Nanobody mutants against a Salmonella enterica ANR family transcriptional regulator

Target sequence: MRTDKKMESFIYYANLASNAERAKRFSLAEDLWNKAALYSSNGYNIEWAYNRMSFCKKQKDLIFYQTS

Starting nanobody, numbered sequentially along the chain: QVQLQESGGGLVQPGGSLRLSCAASGSISSMLGMGWYRQDPGKGRELVALIYEGGGTNYAGSVKGRFTISRDNAKNTVYLEMSSLKPEDTAVYYCNAVTESRRSSIEEFWGQGTQVTVSS

Co-folded model of the target and the binder:
């Protein structure tokens, strides 16, 4: 039995994060992008996930402003 | 405390069909996604199909056009309809679910696996 722990979880968590983002659930999306980055060994995917995390954090701040 | 129960595996001839089911039970507050992975002898576990909250799907290239994932939200059950089965589809199939708890924490659950064997 192979003991490789490489599951293609980046795609899974990135799609979950994108769904949350489209639903404007930016706190959830940020957490899901973080998980996607953790499951990636690809530098492009890691950086992309961190850029989406930053976007979600900014969107959370914008919503807070609009509701305060 | 989500439990996943797979069923529907078995022995089938090449070209045959099977339907896998995975019923989720327990404290389910929000089901973000469900799906199927499989583990071939001598290989790592690979993604087969995913279905997301809202109905979007994703398939591995090797099964696209032959397998269909669906979900019955009323029963918290996901299905994998497998057709045109090939010997290389032989594997243990695992159900997976990702949920959001009341505290917005993300939790992942796995079933015990069900064997699918495609052999003449």
């Amino acid at each position: 039995m192979r003991t490789d722990k490489k599951m293609e979880s980046f795609i899974y968590y990135a799609n979950l994060a994108s769904n949350a983002e489209r639903a404007k659930r930016f706190s959830l999306a940020e957490d899901l992008w973080n998980k996607a980055a953790l499951y990636s060994s690809n530098g492009y995917n890691i950086e992309w996930a961190y850029n989406r995390m930053s976007f979600c954090k900014k969107q959370k701040d914008l919503i807070f402003y609009q509701t305060s | 405390q989500v439990q996943l129960q797979e069923s529907g595996g078995g022995l089938v001839q090449p070209g045959g069909s099977l339907r896998l089911s995975c019923a989720a039970s327990g404290s389910i507050s929000s089901m973000l996604g469900m799906g199927w992975y499989r583990q071939d002898p001598g290989k790592g576990r690979e993604l087969v199909a995913l279905i997301y909250e809202g109905g979007g799907t994703n398939y591995a290239g090797s099964v696209k056009g032959r397998f269909t994932i669906s979900r019955d939200n009323a029963k918290n059950t996901v299905y994998l309809e497998m057709s045109s089965l090939k010997p290389e589809d032989t594997a243990v199939y695992y159900c997976n679910a990702v949920t959001e708890s009341r505290r917005s924490s993300i939790e992942e659950f796995w079933g015990q696996g069900t064997q699918v064997t495609v052999s003449s």

Every structure and binding outcome here comes from computation, not from experiment.

1. Q: The starting nanobody is the first template. Its CDR2 residue Y52 lies against target Y12, N15 and L16 and hydrogen-bonds to N15, while A97 in CDR3 grazes target Y12. What do Y52R and A97Q do? A: They are predicted to impair binding, so the template stays. The mutant cannot be placed reliably. Arginine may be a poor substitute for a ring on this largely nonpolar patch, though A97Q could also be responsible.

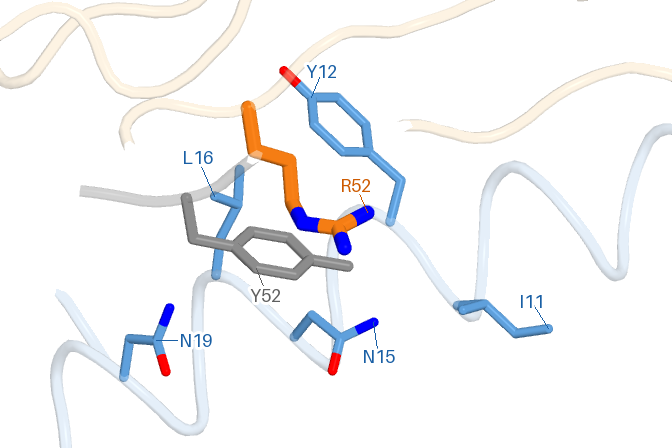
Y52R beside target Y12, N15 and L16, with the old side chain gray, the new one orange and target residues blue. Only one of the repeated predictions is pictured each time, with dashes for its possible hydrogen bonds; the text counts only contacts that most of the models share.

2. Q: Binder L32 in CDR1 touches target L28, and I106 in CDR3 rests on target L28, D31, L32 and K35. How do L32G and I106F fare? A: The mutant ranks far worse and is dropped. Its pose is uncertain. Glycine removes a hydrophobic contact, but the two effects cannot be separated.

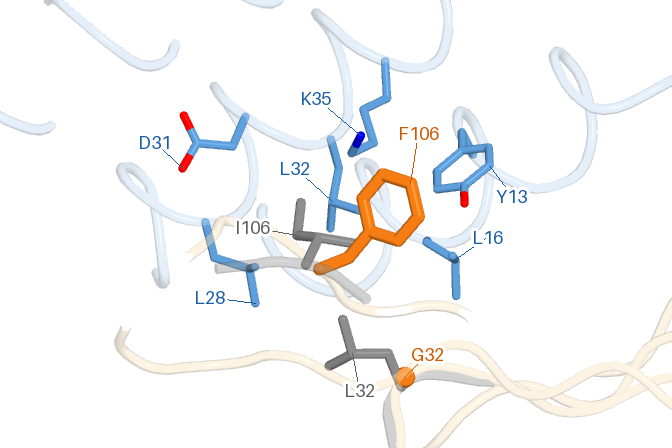
I106F and L32G overlaid on the template pose, near target L28, D31, L32 and K35.

3. Q: Binder G35 in CDR1 brushes target Y12, and E100 in CDR3 forms a salt bridge with target R25 and touches L28. What follows from G35Q and E100I? A: They are predicted to destabilize the complex greatly and are discarded. No dependable pose emerges. Isoleucine cannot pair with arginine, and glutamine may crowd target Y12.

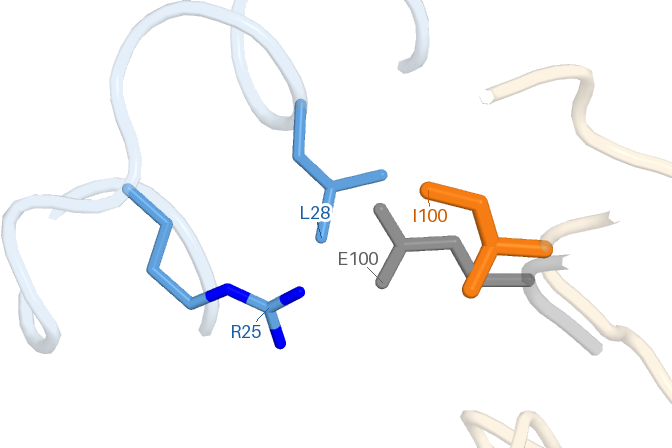
E100I overlaid on the template pose, near target R25 and L28.

4. Q: Binder N58 in CDR2 lightly touches target I11 and N15, and E108 in CDR3 hydrogen-bonds to target Y13. What about N58A with E108V? A: The pair is predicted to be deleterious and is not kept. The new contacts are unclear, but valine cannot hydrogen-bond to a tyrosine hydroxyl, which may matter.

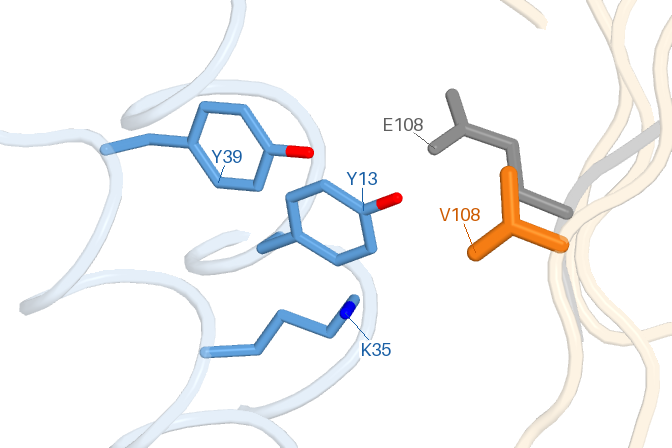
E108V with target Y13, K35 and Y39.

5. Q: Binder L32 touches target L28, and V98 in CDR3 sits against target Y12, Y13 and L16. What is the effect of L32I and V98I? A: Binding is predicted to be strongly impaired, and the template stands. The model finds no trustworthy pose. Both mutations stay hydrophobic, so exact shape may count at one or both sites.

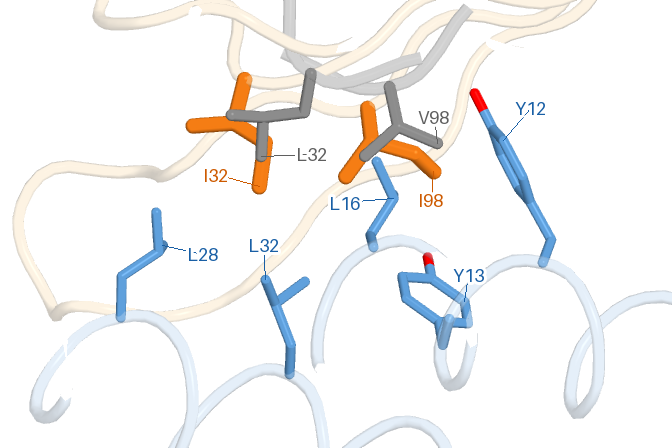
V98I and L32I with target Y12, Y13, L16 and L28.

6. Q: The backbone of binder G33 in CDR1 hydrogen-bonds to target Y12, and I106 covers target L28, D31, L32 and K35. How do G33Y and I106K rank? A: Far worse, so neither is retained. The binder's position is unresolved. Tyrosine may not fit where glycine sat, and lysine would bring a positive charge near target K35.

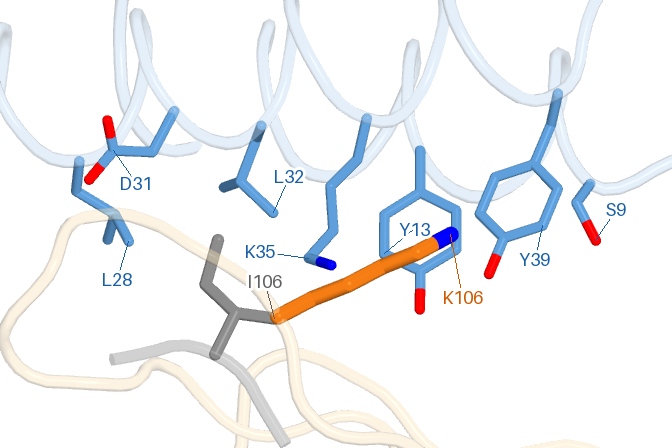
I106K overlaid on the template pose, near target L28, D31, L32 and K35.

7. Q: Binder S104 in CDR3 just reaches target D31, and I106 lies on the same helix. What do S104G and I106V do? A: They are predicted to destabilize the complex and are set aside. With no firm pose, one can only suggest that the smaller valine covers too little of the helix.

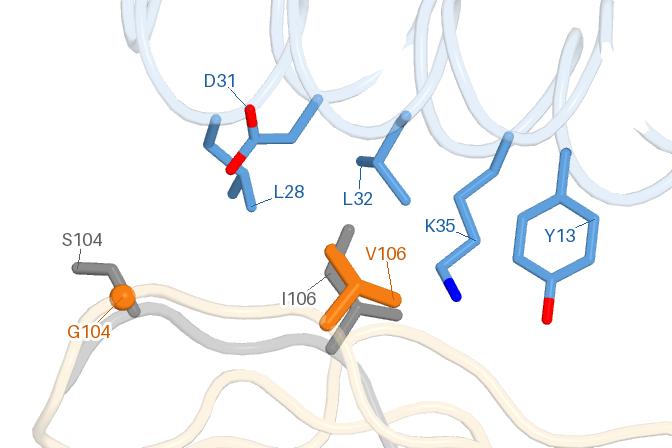
I106V and S104G with target L28, D31, L32 and K35.

8. Q: Binder G35 grazes target Y12, and Y52 contacts target Y12, N15 and L16. What happens with G35F and Y52K? A: The mutant is predicted to be highly deleterious and is rejected. Its placement is unreliable. As in mutant 1, a positive side chain replaces the ring at 52, and phenylalanine may be too bulky at 35.

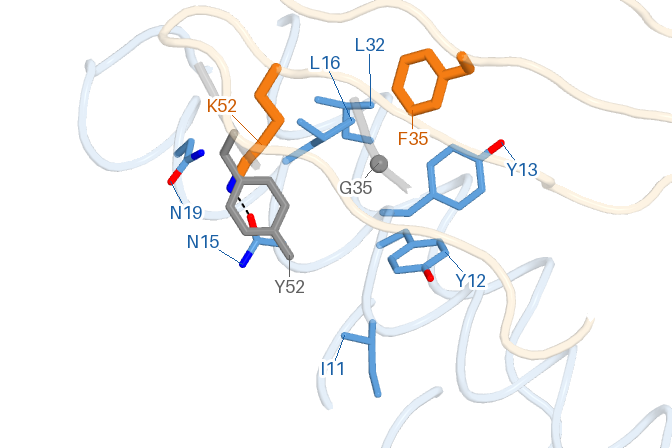
Y52K and G35F with target Y12, N15 and L16.

9. Q: Binder G33 makes its backbone bond to target Y12, and I106 meets target L28, D31, L32 and K35. How do G33L and I106W fare? A: They are predicted to impair binding severely, leaving the template unchanged. No convincing pose results. Both add bulk, and either could cause crowding.

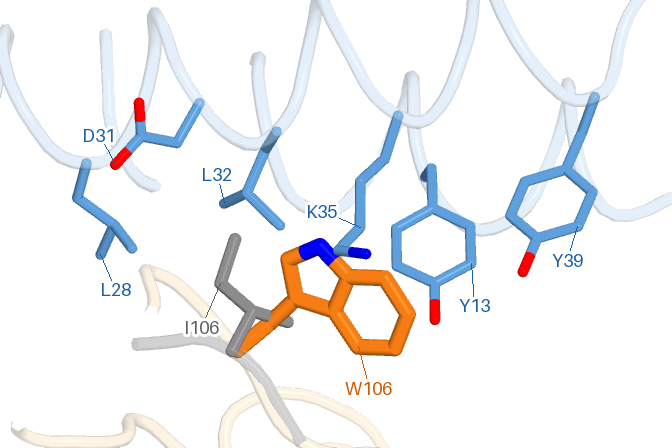
I106W overlaid on the template pose, near target L28, D31, L32 and K35.

10. Q: In CDR1, binder L32 touches target L28 and G33 bonds to target Y12. What comes of L32Q and G33S? A: This mutant ranks far worse and is dropped. Its contacts cannot be assigned. Glutamine is probably a poor partner for leucine, and even serine may disturb a backbone shaped by glycine.

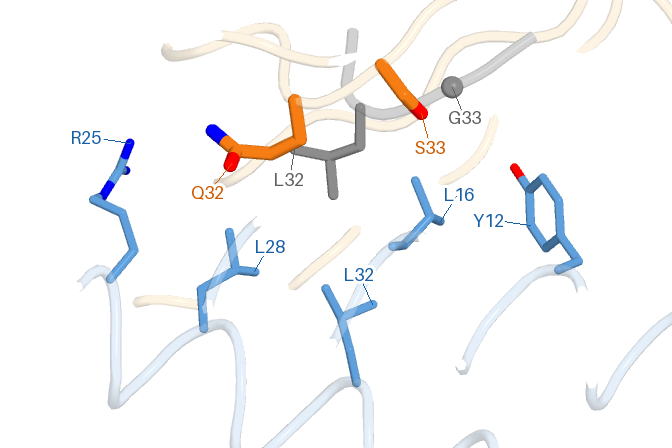
L32Q and G33S with target Y12, L16 and L28.

11. Q: Binder S104 skims target D31, and I106 rests on target L28, D31, L32 and K35. What do S104G and I106F do together? A: They are predicted to improve binding, and this mutant becomes the template. The G104 backbone hydrogen-bonds to target S27 and to the backbone of target L28, while F106 lies on target D31, L32 and K35. Binder S105 gains a hydrogen bond to target D31 and E46 meets target K5, although Y37 and N96 lose contact with target Y12. Glycine may let the loop settle closer while the ring covers the helix. Each mutation ranked worse with another partner (mutants 2 and 7), so neither earns the credit alone.

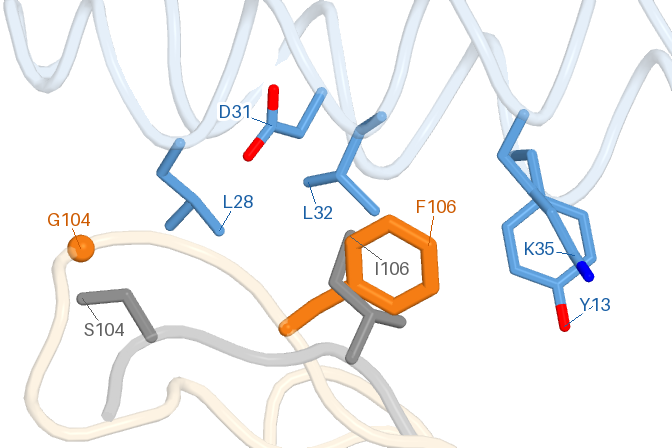
I106F and S104G with target L28, D31, L32 and K35.

12. Q: Binder S105 now hydrogen-bonds to target D31, and F106 contacts target D31, L32 and K35. What about S105F and F106L? A: A large destabilization is predicted, so the template holds. The pose is in doubt. Losing the serine hydroxyl, the flat ring at 106 or both could be the cause.

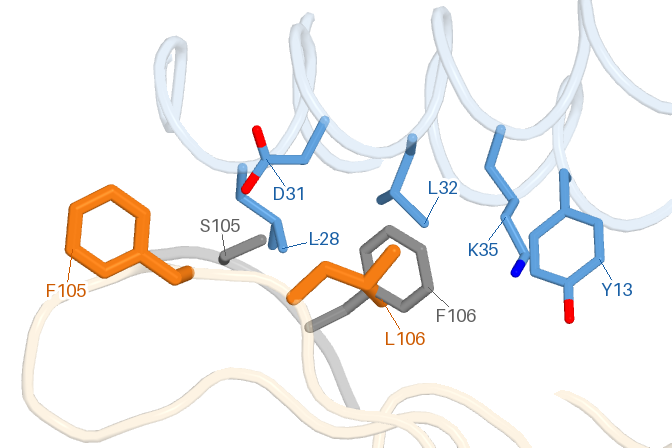
F106L and S105F with target D31, L32 and K35.

13. Q: Binder L32 touches target L28, and N58 brushes target I11. How do L32G and N58T rank? A: Far worse, and they are not carried forward. The mutant has no well-defined pose. L32G also appears in mutant 2, which suggests that the leucine contact matters, without proving it.

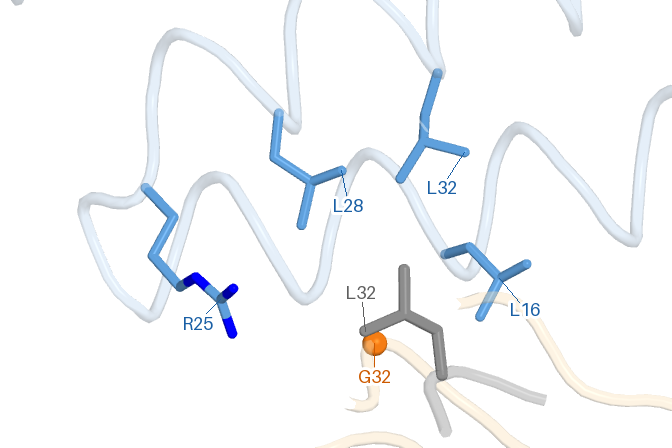
L32G with target L16, R25 and L28.

14. Q: In CDR2, binder Y52 contacts target Y12, N15 and L16, with a hydrogen bond to N15, while Y59 has no consistent contact. What follows from Y52F and Y59R? A: The pair is predicted to be strongly beneficial and gives the new template. F52 keeps all three packing contacts without the hydrogen bond, and R59 grazes target M7. Binder G33 bonds to target Y12 and Y37 to target S9, L47 shifts from target E8 to M7, and E46 leaves target K5. The ring apparently matters more than its hydroxyl, and the binder may sit better overall, but neither mutation is tested alone.

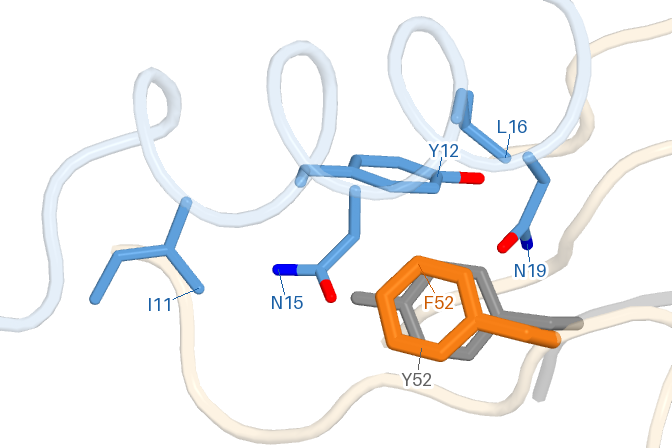
Y52F with target Y12, N15 and L16.

15. Q: Binder F52 lies against target Y12, N15 and L16, while T57 in CDR2 makes no lasting contact. What do F52T and T57I do? A: They are predicted to impair binding and are discarded. T52 reaches only target L16, and I57 still has no regular partner. Binder E46 gains a salt bridge to target K5, but contacts of G33, Y37 and L47 with target Y12, S9 and M7 disappear. Threonine is probably too small to replace the ring.

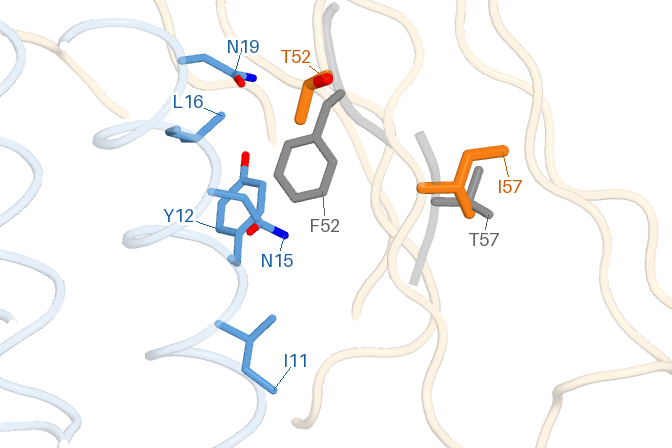
F52T and T57I with target Y12, N15 and L16.

16. Q: Binder R59 grazes target M7, and F106 covers target D31, L32 and K35. How do R59I and F106Y fare? A: The mutant ranks far worse, so the template remains. Y106 keeps those contacts and adds target Y13, while I59 has no stable contact. Binder L47 and N58 leave target M7, L47 returns to target E8, and Y37 loses its bond to target S9. The losses near M7 may outweigh the added contact, though either mutation could cause them.

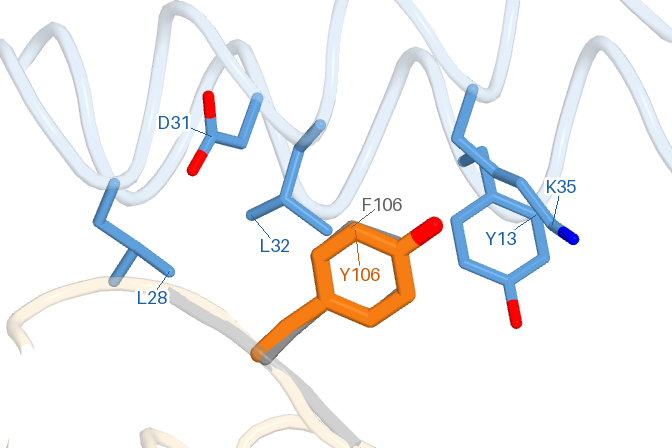
F106Y with target Y13, D31, L32 and K35.

17. Q: Binder L32 touches target L28, and F106 rests on target D31, L32 and K35. What is the effect of L32S and F106L? A: They are predicted to be very deleterious and are not kept. The model cannot settle on a pose. Both shrink hydrophobic side chains, probably reducing packing on this helix.

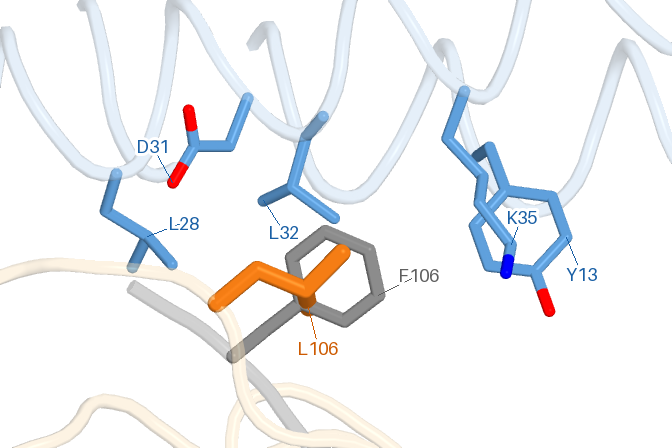
F106L with target D31, L32 and K35.

18. Q: The backbone of binder G33 bonds to target Y12, and R59 brushes target M7. What happens with G33T and R59N? A: The complex is predicted to be sharply destabilized, and the template stays. No reliable pose is found. Every replacement of G33 ranks far worse, hinting that there is no room for a side chain, though each comes with a second mutation.

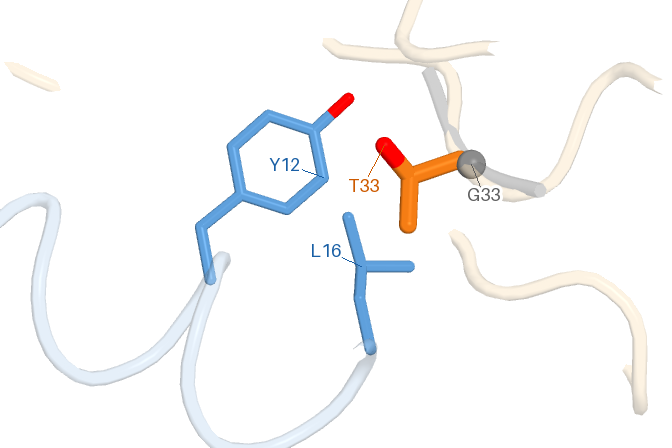
G33T overlaid on the template pose, near target Y12 and L16.

The best design is mutant 14, carrying Y52F, Y59R, S104G and I106F. It ranks far better than the start, and its predicted interface is moderately confident.

Final sequence: QVQLQESGGGLVQPGGSLRLSCAASGSISSMLGMGWYRQDPGKGRELVALIFEGGGTNRAGSVKGRFTISRDNAKNTVYLEMSSLKPEDTAVYYCNAVTESRRGSFEEFWGQGTQVTVSS

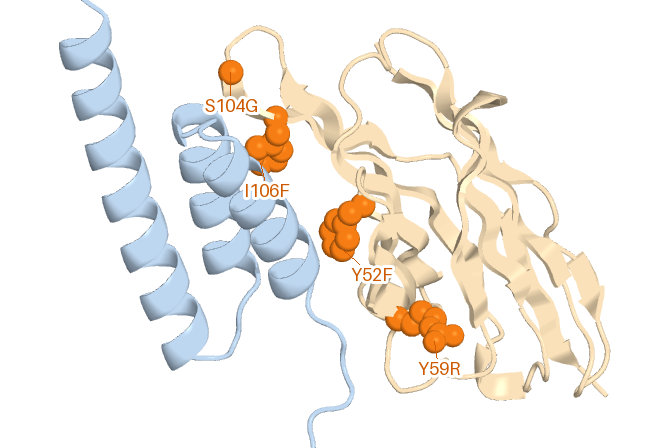
The final complex, with the target pale blue, the binder pale orange and side chains that differ from the start as orange spheres.

The predictions favor a binder that covers two helical patches. Around target Y12, N15 and L16, they favor phenylalanine at binder 52, hydrophobic L50 and V98, and hydrogen bonds to Y12 from N96 and the G33 and M34 backbones. Along target L28 to K35, they favor binder L32, a flexible G104, the S105 hydroxyl and phenylalanine at 106. Acidic binder E100 and E108 pair with target R25 and K35. At the edge, binder L47, N58 and A60 surround target M7, with R59 nearby, and Y37 bonds to target S9.

The predictions argue against side chains at binder 33, bulk at 35, replacing L32, small or positive residues at 52, and removing the acids at 100 and 108. All mutations come in pairs, so these preferences for single positions remain inferences.